# An antibody interface with the Pyrobaculum DUF3194 protein

The target is the DUF3194 domain-containing protein from Pyrobaculum: MRLTRSLHGLREGRRLREGDSLDEAEYISSQVVKYLEKKLGETAKHILVTVTYTEDGVEVEVDVDASVLVDDAYLQKVVDEAAELGVCLADLIKEKGWPLAENDSEVCWKS

The starting antibody Fv, numbered sequentially along each chain, is: VH: QVQLVQSGAEVKKPGESVKVSCKASGYTFTTYKIHWVRQAPGQGLEWMGWIRPYIGDTQYNEKFKGRVTITADKSTSTAYMELSSLRSEDTAVYYCARSRPSFDYWGQGTTVTVSS VL: DIQMTQSPSSLSASVGDRVTITCKASQNILDELAWYQQKPGKAPKLLISSASSLQSGVPSRFSGSGSGTDFTLTISSLQPEDFATYFCQQTYIYPLTFGQGTKVEIK

Backbone model:
Amino acid sequence: MRLTRSLHGLREGRRLREGDSLDEAEYISSQVVKYLEKKLGETAKHILVTVTYTEDGVEVEVDVDASVLVDDAYLQKVVDEAAELGVCLADLIKEKGWPLAENDSEVCWKS
Amino acid sequence: QVQLVQSGAEVKKPGESVKVSCKASGYTFTTYKIHWVRQAPGQGLEWMGWIRPYIGDTQYNEKFKGRVTITADKSTSTAYMELSSLRSEDTAVYYCARSRPSFDYWGQGTTVTVSS
Amino acid sequence: DIQMTQSPSSLSASVGDRVTITCKASQNILDELAWYQQKPGKAPKLLISSASSLQSGVPSRFSGSGSGTDFTLTISSLQPEDFATYFCQQTYIYPLTFGQGTKVEIK
């Protein structure tokens, strides 16, 4: 079963600029994947995370193909949480700059 | 530094409504859901619902869905919970809490007393 | 809705004792469980998320374990400041639900 969830970035419109942050987008997507793997483990058959910088902010799109044994309500909740992590990291990078200092990301991970 | 400060105690009669505020500071208000949880005297905690302030979407516990409205004002970093058609069993302390996804910071609570 | 059942409802223990509180879910919730401490007149405080992940600033004498339906909060050496009521909460699906609480009294 596939479930796609988009959650728009919460900061002012930000256009992807020349020399911006392929590394930044890859960092965000890797952290979102780690969250999904932590929550879903082997029940996640395929994970695709897309981070897009738009004029309205950062959009984090999560596409998960999970085992039919995973409760749909739980899968939807986990995907929403993963997208929110991505948006938190994007906001943090805007606030503190890229690359983040060691341990800066902990504020987005701790809950 | 993270702080959620709630409005003061309320005394209401059955059938009235109450609106409790929750002002956030010390973090980016729009990146966290705000939940509302109540606790009747001597009882456990009961989840009422949440709002995501940036988008304005909500989810409610079906028990309260017809009577509870949760809103947020991004410009003042304040969430609100309004409970209508009050009954004596609505007497409780009402808390706001932020989540991602566990409730790591809570407001101080607002006592609402519904008496005839 | 997922019911969360705590035991015991209350207990008395001495400083230095090992205290164990259990929480049972009415269905499999994986590791989606949080523990809170609440002192009289105060809001709950998050101790543990995801069944076993200790919140920053929470003393290491607190630990959580379990998965599926059976979960445990352990205080390895009870301190006077641990007098409180403890709640579990499932974070698996909405509506989020709490156990009814366990009151810990210091002898």

All structures and outcomes here are model predictions, untested by experiment.

## The first two heavy-chain loops

Q: True or false: heavy-chain Tyr32 to Trp with Ile55 to Tyr strengthens binding.

A: True, predicted binding improves, and this mutant becomes the working design. Tyr32 only grazes target Val107, whereas the larger Trp rests against target Cys88. Tyr55 keeps isoleucine's contact with target Leu7, and also packs against target His8 and hydrogen-bonds to its backbone. Either mutation could be responsible.

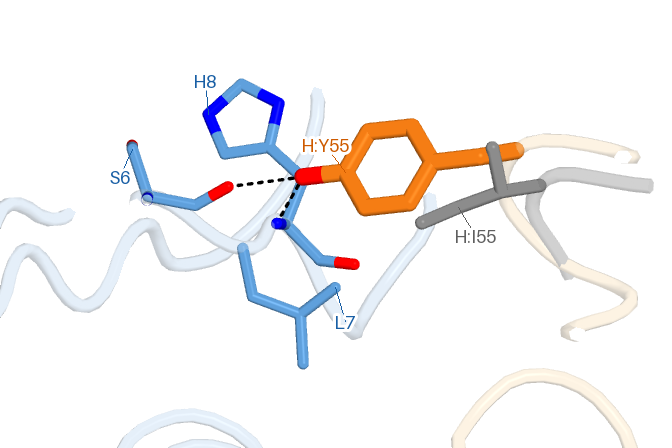
Heavy-chain Ile55 to Tyr near target Ser6, Leu7 and His8, with the old side chain gray, the new one orange and target residues blue. Each close-up shows one of several predicted models, with close polar atoms joined by dashes; the discussion ignores those that don't recur across predictions.

## CDR-L3 against a target helix

Q: Should light-chain Tyr92 to Ile be considered a gain-of-binding mutation?

A: No, predicted binding falls sharply. Tyr92 lies against target Tyr74, and with Ile the complex cannot be modelled reliably. A branched aliphatic side chain may be a poor substitute for a flat ring here.

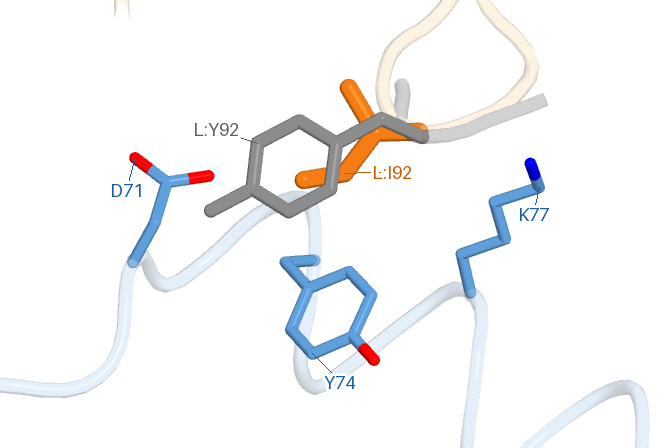
Light-chain Tyr92 to Ile, with target Asp71, Tyr74 and Lys77.

Q: Does light-chain Tyr94 to Ile strengthen or weaken the complex?

A: It weakens the modelled complex greatly. Tyr94 packs against target Lys77, while Ile finds no lasting contact, probably for lack of reach. A new salt bridge from light-chain Glu32 to that lysine does not compensate.

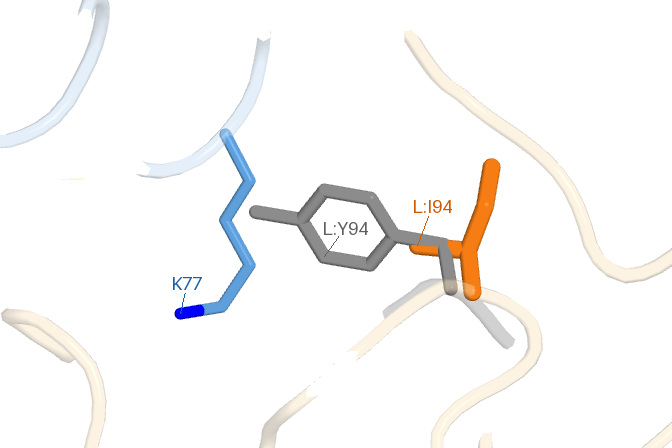
Light-chain Tyr94 to Ile beside target Lys77.

Q: Would light-chain Ile93 to Ser compromise the hold on the target?

A: Yes, a severe loss is predicted. Ile93 covers target Ala73 and Tyr74, and the mutant has no dependable placement. Small, polar serine presumably cannot supply that hydrophobic packing.

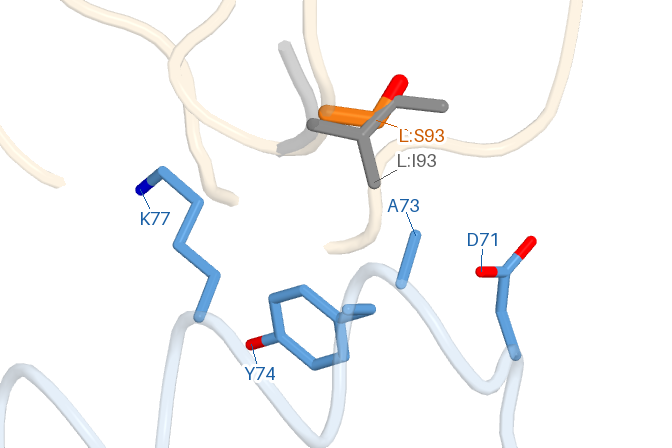
Light-chain Ile93 to Ser, laid onto the working design's pose, with target Asp71, Ala73, Tyr74 and Lys77.

Q: How does light-chain Tyr94 to Ser rate as a change to binding?

A: Very harmful, by prediction. Like Ile, Ser loses the contact with target Lys77, which again pairs with light-chain Glu32. As both a greasy and a polar replacement fall short, the ring's broad surface seems to be what matters.

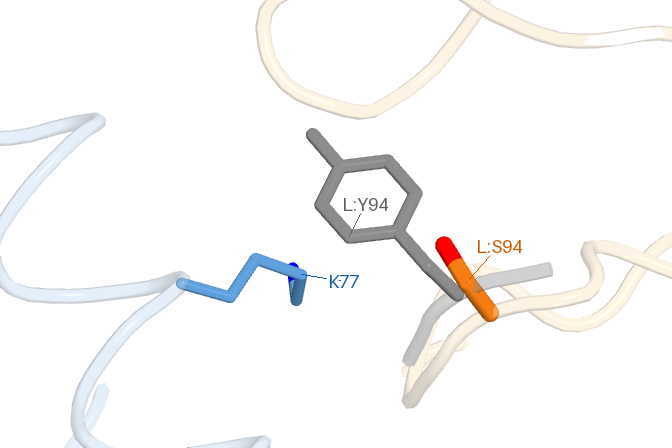
Light-chain Tyr94 to Ser beside target Lys77.

## The target's acidic patch and CDR-H1

Q: If heavy-chain Arg52 to Ile were adopted, would it be worth keeping?

A: No, predicted binding declines steeply. Arg52 forms salt bridges with target Asp80 and Glu84, one helical turn apart, while Ile merely rests on Glu84. Losing those charge pairs apparently outweighs any relief of repulsion from nearby target Arg5.

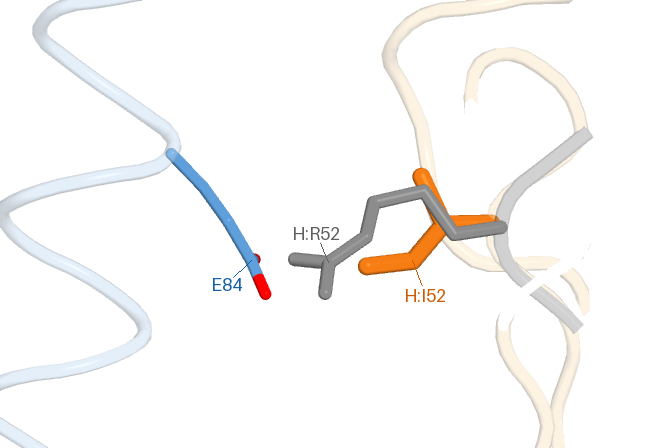
Heavy-chain Arg52 to Ile near target Glu84, with the old binder laid onto the new pose.

Q: True or false: heavy-chain Phe29 to Tyr strengthens binding.

A: True, computed binding improves, and this mutant becomes the working design. Neither residue touches the target steadily, so the effect is probably indirect, perhaps through loop positioning. Heavy-chain Tyr54 gains a hydrogen bond to the backbone of target Gly9 and contact with Leu10, and light-chain Tyr92 reaches target Asp71. Meanwhile, heavy-chain Thr28 and Lys33 lose packing against target Asp91 and Glu84, respectively.

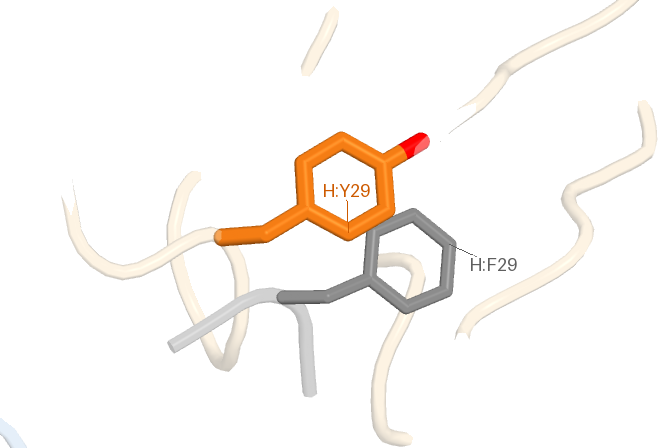
Heavy-chain Phe29 to Tyr, with no target residue close enough to draw.

## CDR-H3 and the light-chain loops

Q: Should heavy-chain Arg100 to Pro with light-chain Ile93 to Gly count as a gain-of-binding mutant?

A: No, it loses much of its predicted binding. Arg100 hydrogen-bonds to the backbone of target Glu106, Trp109 and Ser111, whereas Pro, which lacks a backbone NH, only brushes target Lys110. Gly93 gives up target Ala73 and Tyr74, and the binder shifts position. The two mutations' effects cannot be separated.

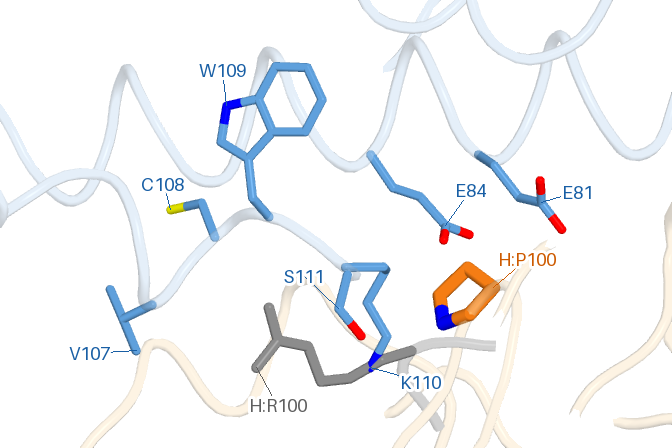
Heavy-chain Arg100 to Pro, with target Glu81, Glu84 and Val107 through Ser111.

Q: Does light-chain Glu32 to Ala with Leu96 to Ile strengthen or weaken the complex?

A: It is predicted to weaken it greatly, leaving no reliable binding geometry. Glu32 forms a salt bridge with target Lys39 and a hydrogen bond with target Tyr74, neither possible for alanine's side chain. Leu96 only skims target Lys77, so losing Glu32 is the likelier cause, though it is not isolated.

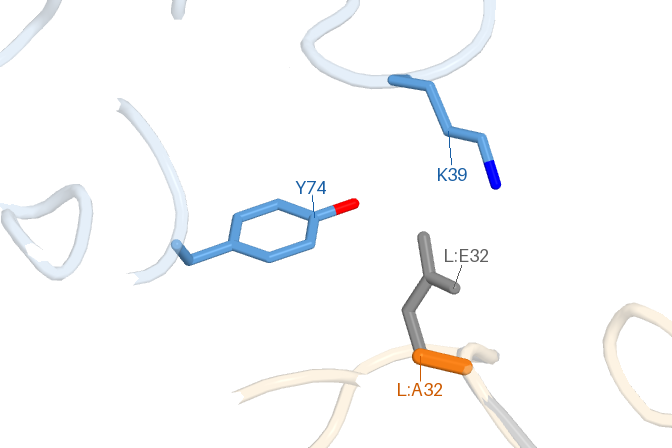
Light-chain Glu32 to Ala, laid onto the working design's pose, with target Lys39 and Tyr74.

## Across the heavy-chain surface

Q: Would heavy-chain Arg52 to His compromise the hold on the target?

A: Yes, the modelled hold loosens. His touches and hydrogen-bonds to target Glu84, but both salt bridges disappear. That remaining polar contact may explain why mostly uncharged His costs less than Ile.

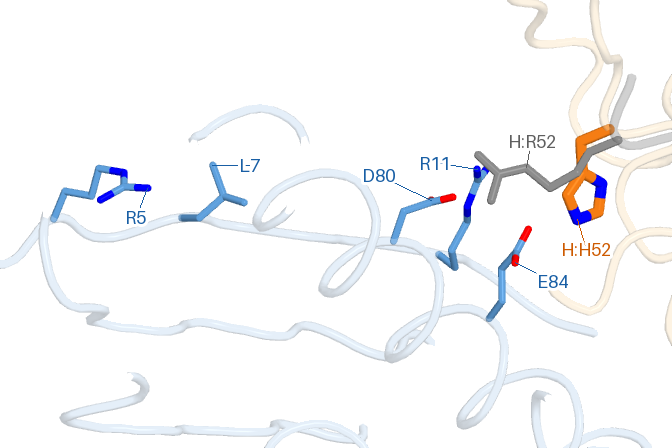
Heavy-chain Arg52 to His, with target Arg5, Leu7, Arg11, Asp80 and Glu84.

Q: How does heavy-chain Tyr55 to Ile rate as a change to binding?

A: Neutral, by prediction, so the working design keeps Tyr. The reversion loses target His8 and scarcely reaches target Leu7, against which heavy-chain Arg52 now packs. This suggests that Trp32 supplies the first mutant's gain, although Tyr29 has since changed the background.

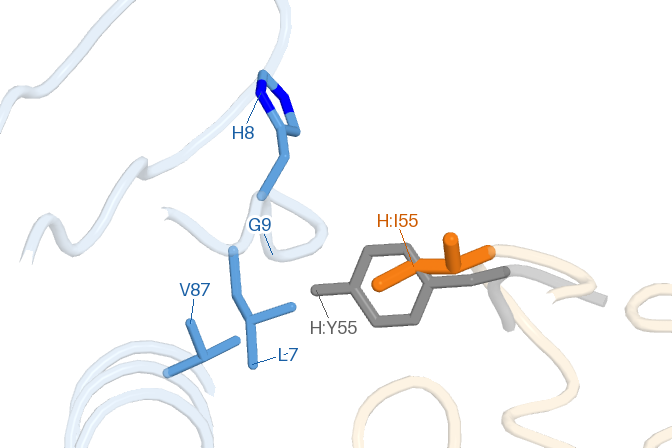
Heavy-chain Tyr55 to Ile, with target Leu7, His8, Gly9 and Val87.

Q: If heavy-chain Tyr54 to Thr and Arg100 to Ser were adopted, would they be worth keeping?

A: Not especially; predicted binding barely changes, and neither is kept. Thr54 retains target Leu10 but loses tyrosine's hydrogen bonds to the backbone of target Gly9 and Arg11. Ser100 drops the bonds to target Glu106 and Trp109, yet packs against Lys110 and still bonds to Ser111 through its own backbone. Heavy-chain Trp32 also gains target Cys108, so gains may offset losses.

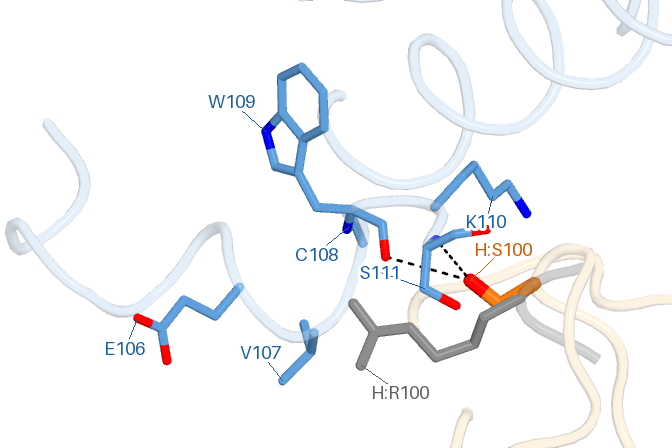
Heavy-chain Arg100 to Ser, with target Glu106 through Ser111.

Q: True or false: heavy-chain Lys33 to Leu with Pro101 to Leu strengthens binding.

A: False; predicted binding gets far weaker, and no trustworthy arrangement emerges. Lys33 forms salt bridges with target Asp80 and Glu84, and Pro101 sits against target Glu81 and Ser111. The lost charge, an altered loop shape or both could be responsible.

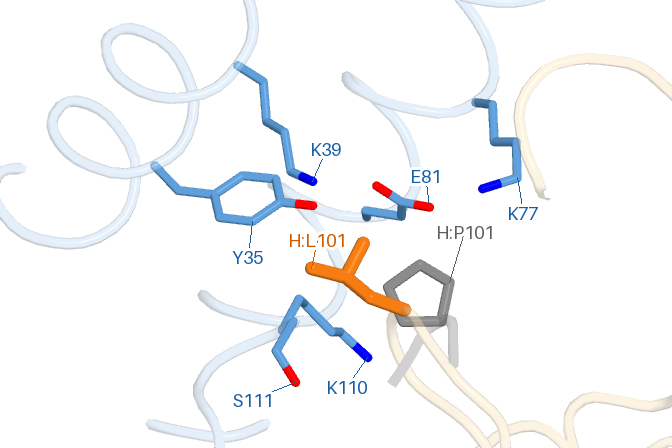
Heavy-chain Pro101 to Leu, laid onto the working design's pose, with target residues including Glu81, Lys110 and Ser111.

## The target's tail and the CDR-L3 rings

Q: Should heavy-chain Ser102 to Gly with light-chain Tyr92 to Phe be considered a gain-of-binding mutant?

A: No, computed binding drops heavily, and the binder's placement becomes uncertain. Ser102 hydrogen-bonds to the backbone of target Ser111, and Tyr92 contacts target Asp71 and Tyr74. Gly may loosen CDR-H3, while Phe removes a hydroxyl, but neither can be singled out.

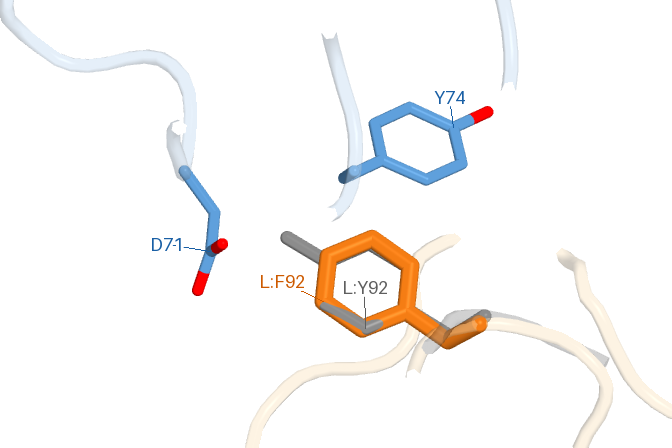
Light-chain Tyr92 to Phe, laid onto the working design's pose, with target Asp71 and Tyr74.

Q: Does light-chain Tyr92 to His strengthen or weaken the complex?

A: It does neither appreciably in the model, so Tyr stays. His loses target Asp71 but still lies against Tyr74, and heavy-chain Asp57 gains a salt bridge with target Arg5. A flat, polar ring seems to preserve what Ile cannot.

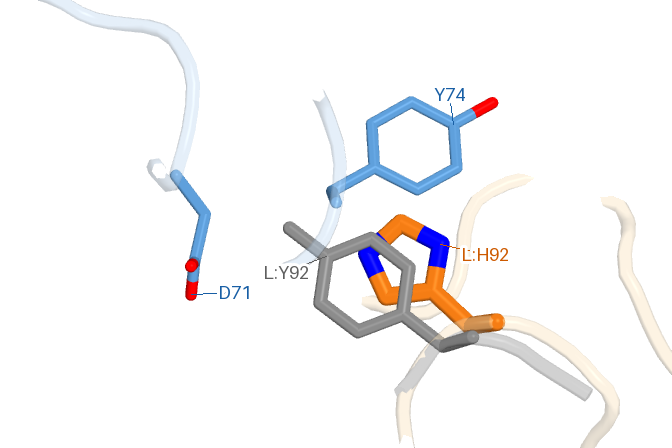
Light-chain Tyr92 to His, with target Asp71 and Tyr74.

Q: Would light-chain Tyr94 to Phe compromise the hold on the target?

A: Unlikely; the predicted hold stays about the same, and the working design is unchanged. Phe packs against target Lys77 as Tyr does, suggesting that the ring does the work and the hydroxyl is dispensable.

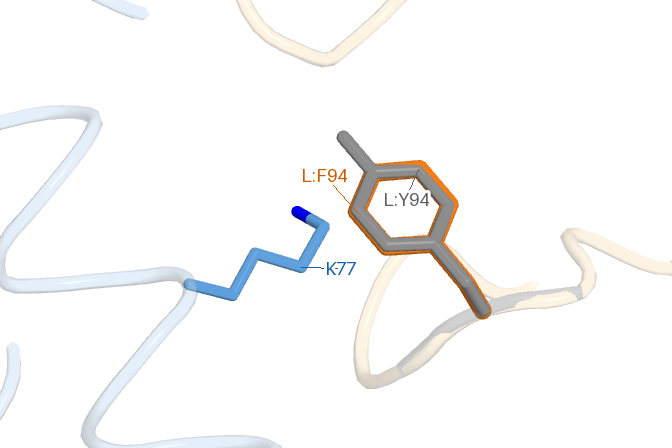
Light-chain Tyr94 to Phe beside target Lys77.

## The whole interface

The best design carries heavy-chain Phe29 to Tyr, Tyr32 to Trp and Ile55 to Tyr. Its interface is confidently modelled, and it is predicted to bind far better than the starting antibody.

Its sequence is: VH: QVQLVQSGAEVKKPGESVKVSCKASGYTYTTWKIHWVRQAPGQGLEWMGWIRPYYGDTQYNEKFKGRVTITADKSTSTAYMELSSLRSEDTAVYYCARSRPSFDYWGQGTTVTVSS VL: DIQMTQSPSSLSASVGDRVTITCKASQNILDELAWYQQKPGKAPKLLISSASSLQSGVPSRFSGSGSGTDFTLTISSLQPEDFATYFCQQTYIYPLTFGQGTKVEIK

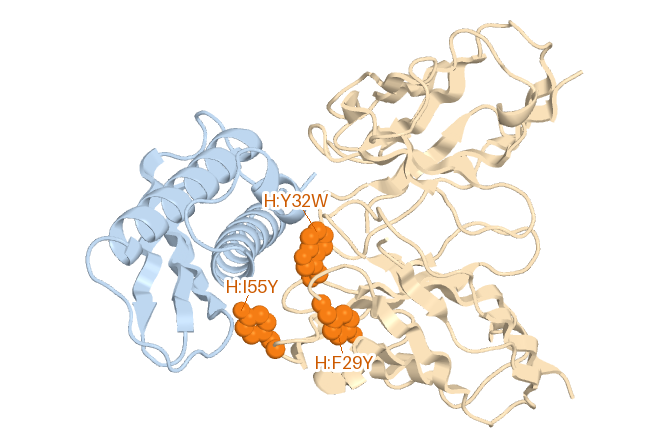
The final complex, with the target pale blue, the binder pale orange and side chains that differ from the start as orange spheres.

On the heavy chain, the predictions favor positive charge facing target Asp80 and Glu84, from Arg52 and probably Lys33. They also favor Tyr29, apparently as indirect support, and probably a large ring at 32. Positions 54, 55 and 100 seem more tolerant, with CDR-H3 keeping its backbone bonds to target Ser111.

On the light chain, they favor packing around target Ala73, Tyr74 and Lys77: Tyr or His at 92, hydrophobic Ile at 93, and Tyr or Phe at 94. Glu32 probably adds a useful charge pair with target Lys39.

The changes to avoid are neutralizing those charges, shrinking light-chain Ile93, and replacing the CDR-L3 rings with small or branched side chains. Pro at heavy-chain 100, Leu at 101 and Gly at 102 are also suspect, though each appears only alongside another mutation.